# Side-chain replacements in a minibinder against a pyrophosphokinase

The target was 2-amino-4-hydroxy-6-hydroxymethyldihydropteridine pyrophosphokinase from Alphaproteobacteria.

Target sequence: MSSLYLIALGSNRRHAFYGAPGAVVRAAQEEVSAFGTVLARSPVTATAPIGAARRRFANAALVLETELAPSALLAACKRTEREFGRRRGQRWGDRVLDLDIVLWSGGIWRSGGPCSGLAIPHSAFRTRGFVLGPARAIAPDWRDPVSGITITQLHARLTRPRPLPR

Starting binder sequence: QESFPDYGGDEPALLREVQKVFPGARVHIRKDYIRVEARDGLYVFLKDADSIFRLELRRLRRR

Backbone model:
């Protein structure tokens, strides 16, 4: 009936109405609350705009409790992405918001249809620091049902700490 | 509390054990998870095969 989902939010484009990527992500966290109950949401993390052709990135994660099944949640996420990217003056190639379904309390979801494209866990999340960081902040012990290890463990593998001097 | 056994799917047994750990809490048992609204915060436990493991959700910022 109800499920929990870990959802990753990202923006790397300014929005004419919402503003900088951080504000876009904050607005999206509020819009996702319309799908159910947000049990936790991370702070928004933003990257400094250093280096050539480097846009600001903003990322966050949240845990959503909802009665939406995986495919229905995907549809709701896609509608929200379109609404953020379909403001007046928005054209092709302008994506201001990314919503990804990272983990599901039901475990593994793969649609059997030829054109679904939905996989939970998200196929790329294990190597994305911008996903694992916010996710670790709010749900560090959530196990990846494929690898059997937690978000904290995945983050540690990706960001391996250096020994400190004595 | 790190985990609970699934008690062979015996929800009344699971509920009793959860309420021993979280006295007075509101417990929501779902197919894939347990949500516990205790006095000191929200606790979530995910069901994984034959065990129910803690998923500690970090609370939203407090005032």
């Amino acid at each position: 009936m109800s499920s929990l989902y870990l959802i990753a939010l990202g923006s790397n484009r300014r929005h004419a109405f919402y503003g900088a990527p951080g504000a876009v992500v904050r607005a999206a966290q509020e819009e996702v609350s319309a799908f159910g109950t947000v049990l936790a949401r991370s702070p928004v993390t933003a990257t400094a705009p250093i280096g050539a052709a480097r846009r600001r990135f903003a990322n966050a994660a949240l845990v959503l409790e909802t009665e939406l099944a995986p495919s229905a949640l995907l549809a709701a996420c896609k509608r929200t992405e379109r609404e953020f990217g379909r403001r007046r003056g928005q054209r092709w190639g302008d994506r201001v918001l990314d919503l990804d379904i990272v983990l599901w309390s039901g475990g593994i979801w793969r649609s059997g249809g030829p054109c679904s494209g939905l996989a939970i866990p998200h196929s790329a999340f294990r190597t994305r620091g911008f996903v694992l960081g916010p996710a670790r902040a709010i749900a560090p012990d959530w196990r990846d049902p494929v690898s059997g290890i937690t978000i904290t463990q995945l983050h540690a593998r990706l960001t391996r700490p250096r020994p400190l001097p004595r | 509390q790190e985990s609970f056994p699934d008690y062979g799917g015996d929800e009344p047994a699971l509920l009793r054990e959860v309420q021993k750990v979280f006295p007075g809490a509101r417990v929501h048992i779902r197919k894939d998870y347990i949500r516990v609204e205790a006095r000191d915060g929200l606790y979530v436990f995910l069901k994984d095969a034959d065990s129910i493991f803690r998923l500690e959700l970090r609370r939203l910022r407090r005032r």

Nothing was measured at the bench; all structures and effects on binding were computed predictions.

## 1. F53E

The F53E replacement was predicted to weaken affinity for the target. Binder Phe53, on strand 5, had no consistent target contact, yet with glutamate there the binder could not be placed reliably. The contacts did not explain this, though a charge may have disturbed the strand. The starting design remained the incumbent, the best design so far.

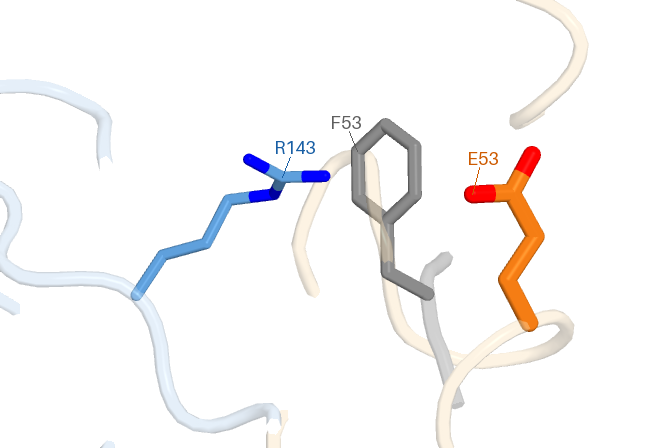
F53E laid onto the earlier pose near target Arg143, with the old side chain gray, the new one orange and the target residue blue. Dashes in these pictures mark polar contacts in a single prediction; some don't hold up in repeat predictions, and the text doesn't count them.

## 2. D32L

The D32L variant was expected to come out behind the incumbent. Asp32, in a binder loop, had rested against target Ser105, whereas leucine left the binding mode uncertain. Aspartate often stabilizes turns and suits polar neighbors, so a greasy side chain probably fitted this loop poorly. Asp32 was kept.

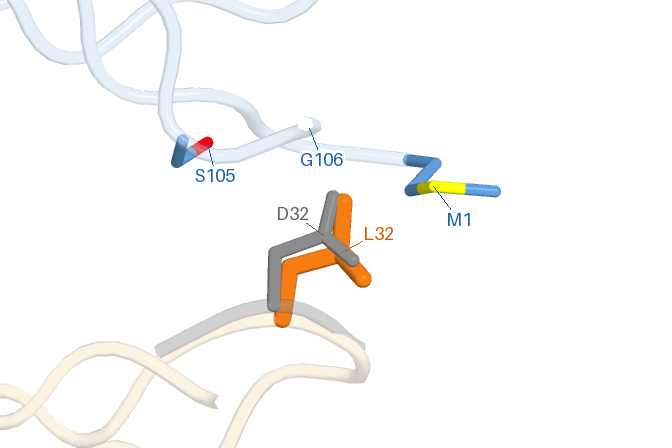
D32L beside target Met1, Ser105 and Gly106.

## 3. F53I

For the F53I variant, modelled binding was on par with the incumbent's. Binder Ile53 only grazed target Arg143, and binder Arg35 gained packing against target Glu65. Set beside F53E, this suggested that the position accepted another hydrophobic, strand-favoring residue more readily than an acid. Phe53 stayed.

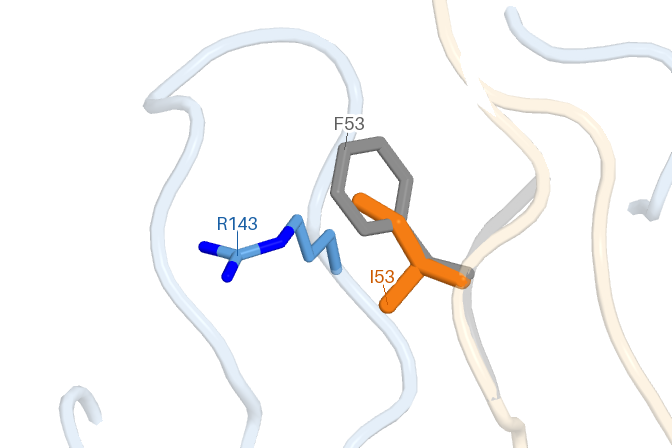
F53I with target Arg143.

## 4. R35K

R35K improved predicted affinity for the target. Arg35, on binder strand 3, had lain against target Leu39 and formed a salt bridge with target Glu65. Lysine preserved both interactions and also packed against Glu65. Its slimmer charged tip may have fitted better beside that acid, although similar added packing had brought no gain with F53I. This variant became the incumbent.

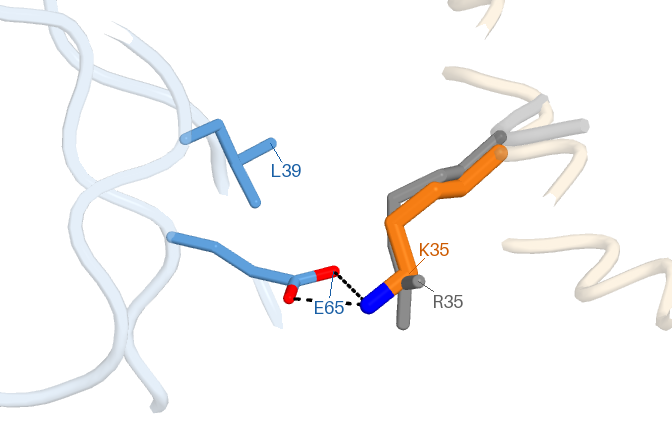
R35K with target Leu39 and Glu65.

## 5. P12A

The P12A variant was predicted to finish level with the incumbent. Neither proline nor alanine at this position in binder helix 1 made a lasting target contact. Alanine generally suits helices, but any local benefit apparently did not reach the interface. The replacement was not carried forward.

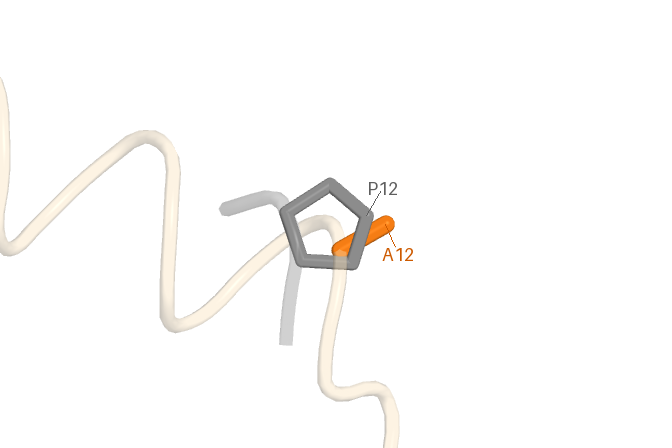
P12A, with no target residue near enough to draw.

## 6. L57Y

With L57Y, computed binding was weaker than the incumbent's. Leu57, on binder strand 5, had nestled against target Leu39 and Val63. Tyrosine contacted target Ala40, Val63, Ile138 and Ala139, and hydrogen-bonded to the Leu39 backbone.

Along the same strand, binder Glu56 gained hydrogen bonds to the backbone of target Trp142 and Arg143. However, binder Leu55 left Trp142, and binder Arg58 lost its main-chain hydrogen bond with target Ile138. The larger ring probably made its contacts at the expense of the strand's overall fit. Leu57 was retained.

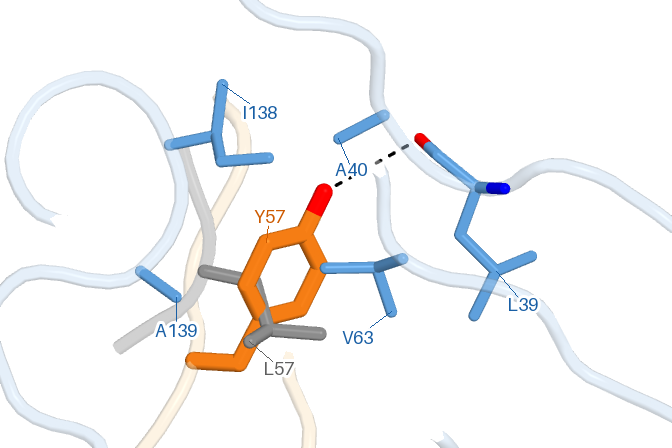
L57Y, with the old binder laid onto the new pose, among target Leu39, Ala40, Val63, Ile138 and Ala139.

## 7. K35A

K35A was predicted to weaken affinity sharply. Binder Lys35 had touched target Leu39 and Glu65 and paired its charge with the latter. With alanine, no dependable arrangement of the complex emerged. A methyl group offers neither lysine's reach nor its charge, and either loss could have contributed. Lys35 stayed.

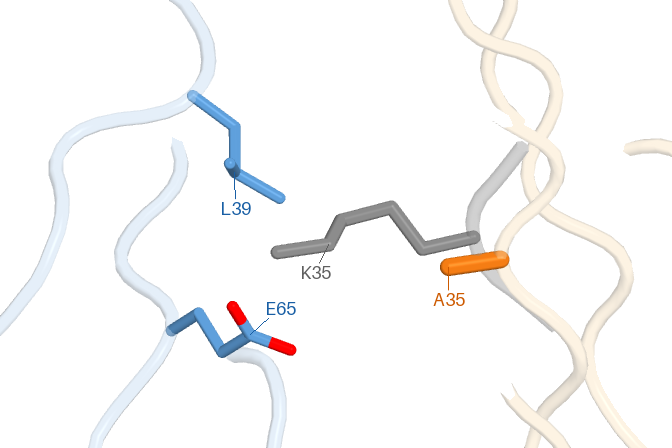
K35A beside target Leu39 and Glu65.

## 8. K35Y

The K35Y variant was expected to fall far behind the incumbent. Binder Tyr35 still leaned on target Leu39 but gave up both the packing and the salt bridge with target Glu65. Among other changes, binder Leu55 and Leu57 lost contact with target Trp142 and Leu39, respectively. Since both a small and a bulky neutral residue fared badly, positive charge near Glu65 was the likely requirement. The incumbent was unchanged.

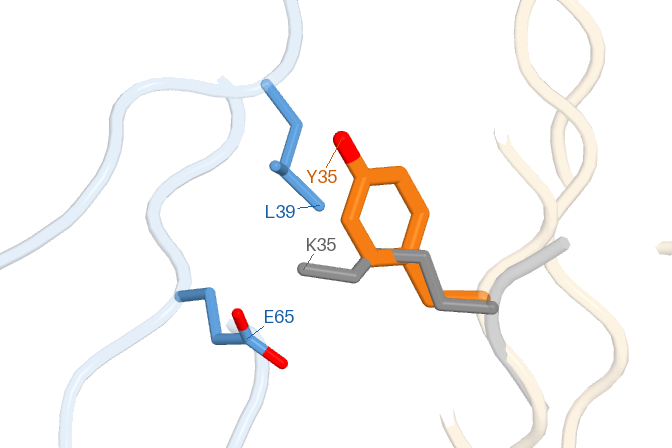
K35Y with target Leu39 and Glu65.

## 9. L60Q

For the L60Q variant, predicted binding was far stronger than the incumbent's. Leu60, on binder strand 5, had sat against target Arg41 and Pro43. Glutamine made no persistent target contact, and the binder shifted. Binder Glu56 gained a main-chain hydrogen bond with target Trp142, along with packing against target Arg143 and a hydrogen bond to its backbone. It also escaped the like charge of target Asp141. Binder Leu55 and Leu57 parted from target Trp142 and Leu39, respectively.

Leucine may have held the strand in a less favorable position, which a polar residue released. The Glu56 changes alone could not explain the gain, because they had also accompanied L57Y. The new incumbent carried R35K and L60Q.

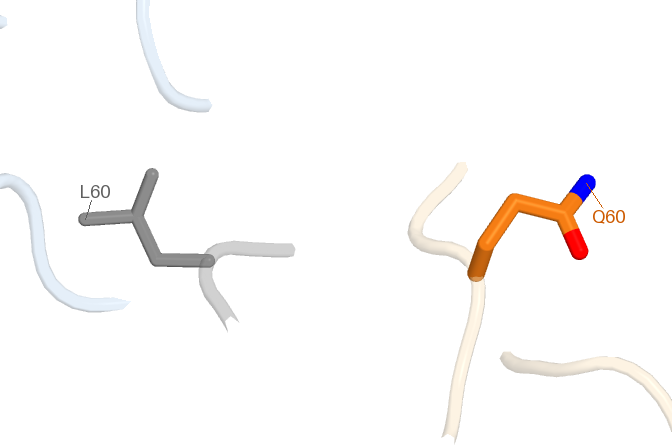
L60Q, with the old binder laid onto the new pose and no target residue near enough to draw.

## 10. R59L

R59L left predicted affinity about where it was. Arg59, on binder strand 5, had contacted target Ala40, while leucine reached both Ala40 and target Leu39. The positive charge therefore seemed dispensable, with leucine perhaps standing in for arginine's nonpolar stem. The incumbent kept Arg59.

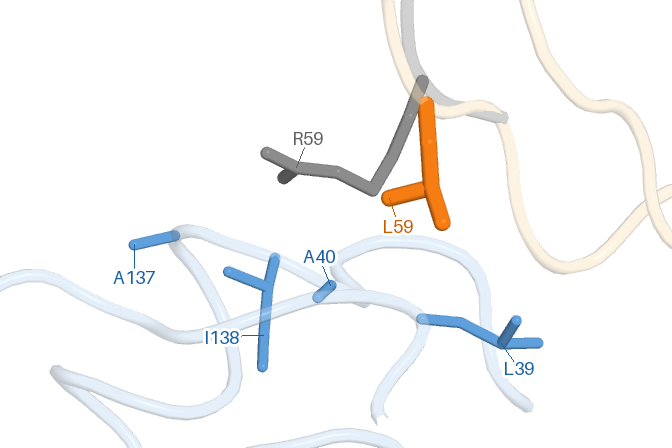
R59L among target Leu39, Ala40, Ala137 and Ile138.

## 11. L46D

The L46D variant was predicted to trail the incumbent by a wide margin. Leu46, on binder strand 4, had pressed against target Trp142, but aspartate found no stable partner and the binder moved. Binder Asp32 lost contact with target Gly106, binder Tyr33 exchanged target Ser2 for Ser105, and binder Glu56 lost its main-chain bond to Trp142.

A new salt bridge from binder Arg30 to target Glu65 did not compensate. Burying a carboxylate against an indole ring is costly, so this spot probably needed a hydrophobic residue. Leu46 was kept.

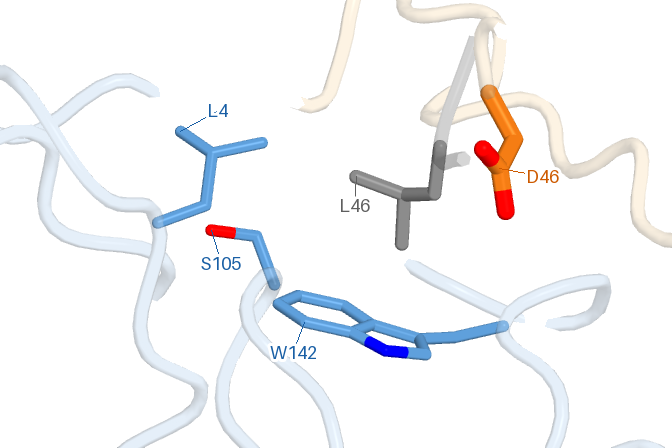
L46D with target Leu4, Ser105 and Trp142.

## 12. E56R

With E56R, modelled binding was weaker than the incumbent's. Binder Glu56 had contacted target Trp142 and Arg143 and hydrogen-bonded to the backbone of each. Arginine instead formed a salt bridge with target Asp141, and the pose changed. Binder Asp48 paired with Arg143 and binder Leu55 met target Ala139 and Trp142, while binder Lys31 left target Met1. The new charge pairs may have drawn the binder into a poorer overall fit. Glu56 stayed.

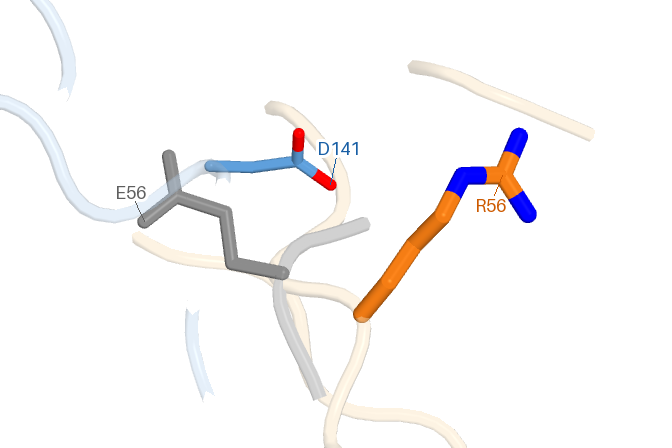
E56R near target Asp141, with the old binder laid onto the new pose.

## 13. E56M

E56M made little difference to computed affinity. Binder Met56 lay against target Trp142 without glutamate's hydrogen bonds. Binder Lys35 regained contact with target Leu39, but binder Arg54 approached the like charge of target Arg143, and binder Asp32 and Leu57 lost target Gly106 and Ala139, respectively. Gains and losses may have balanced, which suggested that the hydrogen bonds at position 56 were not essential. The replacement was not adopted.

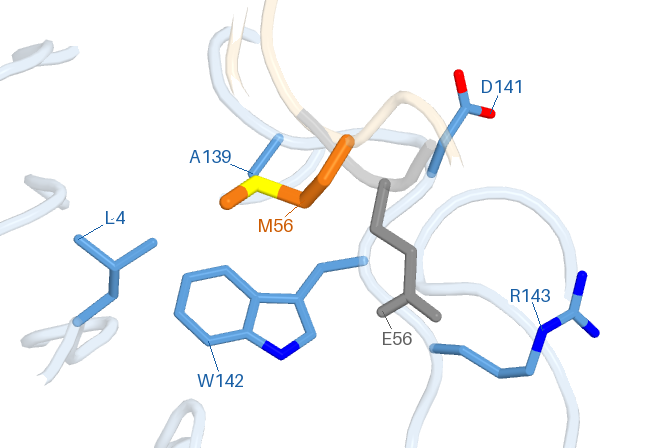
E56M among target Leu4, Ala139, Asp141, Trp142 and Arg143.

## 14. R59E

The R59E variant was expected to rank below the incumbent. Where binder Arg59 had rested on target Ala40, glutamate only brushed that residue and target Leu39. With a shorter stem than arginine and a more polar end than leucine, it probably covered this nonpolar patch less well than either. The incumbent stood.

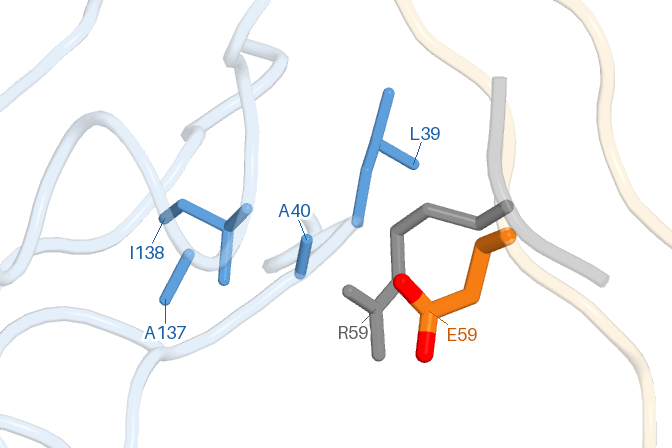
R59E with target Leu39, Ala40, Ala137 and Ile138.

## 15. V44H

For the V44H variant, predicted binding was weaker than the incumbent's. Val44, on binder strand 4, had touched target Leu4, and histidine did so too. Elsewhere, binder Arg54 came near the positive charge of target Arg143, although that had been tolerated with E56M. The likelier cause was that a larger, polar imidazole suited the leucine surface less well than compact valine. Val44 was retained.

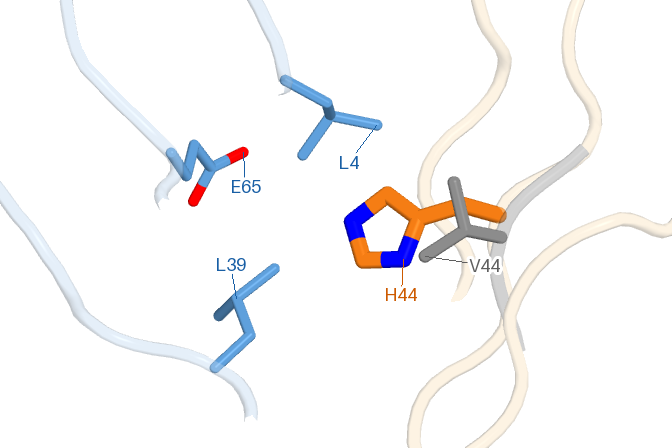
V44H beside target Leu4, Leu39 and Glu65.

## 16. R59F

R59F was predicted to improve affinity for the target. Binder Phe59 preserved arginine's contact with target Ala40 and extended to target Val63, which neither leucine nor glutamate had reached from this position. Broader coverage of the hydrophobic patch by the aromatic ring plausibly explained the gain. This variant became the incumbent.

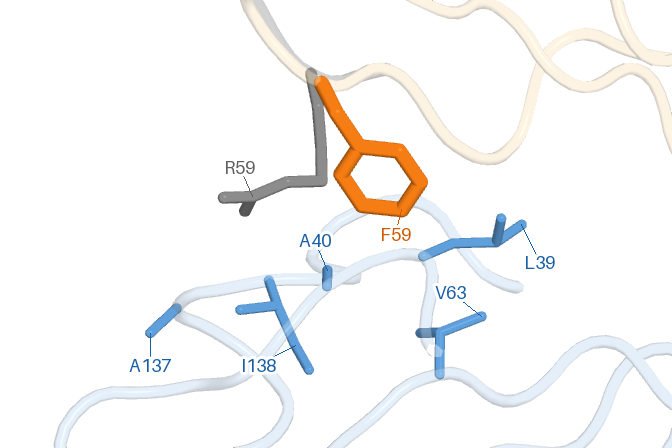
R59F among target Leu39, Ala40, Val63, Ala137 and Ile138.

## The best design and what the predictions favored

The best design combined R35K, R59F and L60Q. Its predicted binding was far better than the starting design's, and its interface was modelled with confidence.

Final binder sequence: QESFPDYGGDEPALLREVQKVFPGARVHIRKDYIKVEARDGLYVFLKDADSIFRLELRFQRRR

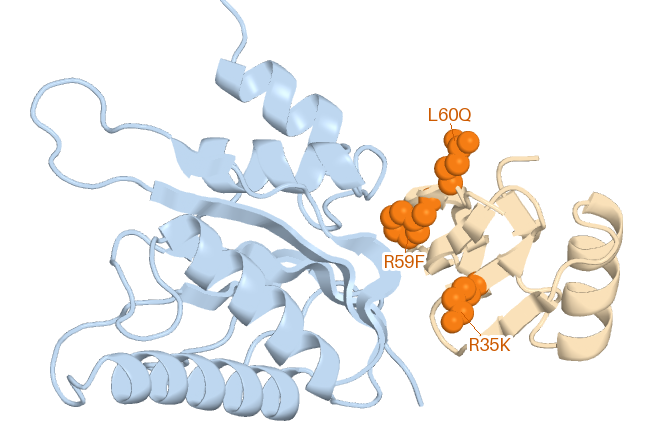
The whole final complex, with the target pale blue, the binder pale orange and the side chains from R35K, R59F and L60Q as orange spheres.

The predictions favored a positive charge at binder position 35, facing target Glu65, with lysine ahead of arginine. They also favored hydrophobic binder residues on the target's nonpolar surfaces: Val44 against Leu4, Leu46 against Trp142, Leu57 against Val63, Ala139 and Trp142, and Phe59 against Ala40 and Val63. Polar residues outperformed leucine at two binder positions, namely Asp32, beside target Ser105 and Gly106, and Gln60, which needed no lasting contact of its own. Binder position 56 accepted either glutamate or methionine next to target Trp142.

The final interface also included binder Tyr33, which lay along target Ser2, Ser3 and Leu4 and hydrogen-bonded to Glu65. Binder Lys31 and Leu42 touched target Met1 and Leu39, respectively, and binder Arg58 formed a salt bridge with target Asp141. These positions were never varied, so their preferences remained unknown.

The binder changes most worth avoiding, by predicted cost, were alanine or tyrosine at 35 and aspartate at 46. Glutamate at 53 or 59, leucine at 32, histidine at 44, arginine at 56 and tyrosine at 57 were also disfavored, even where they brought new contacts.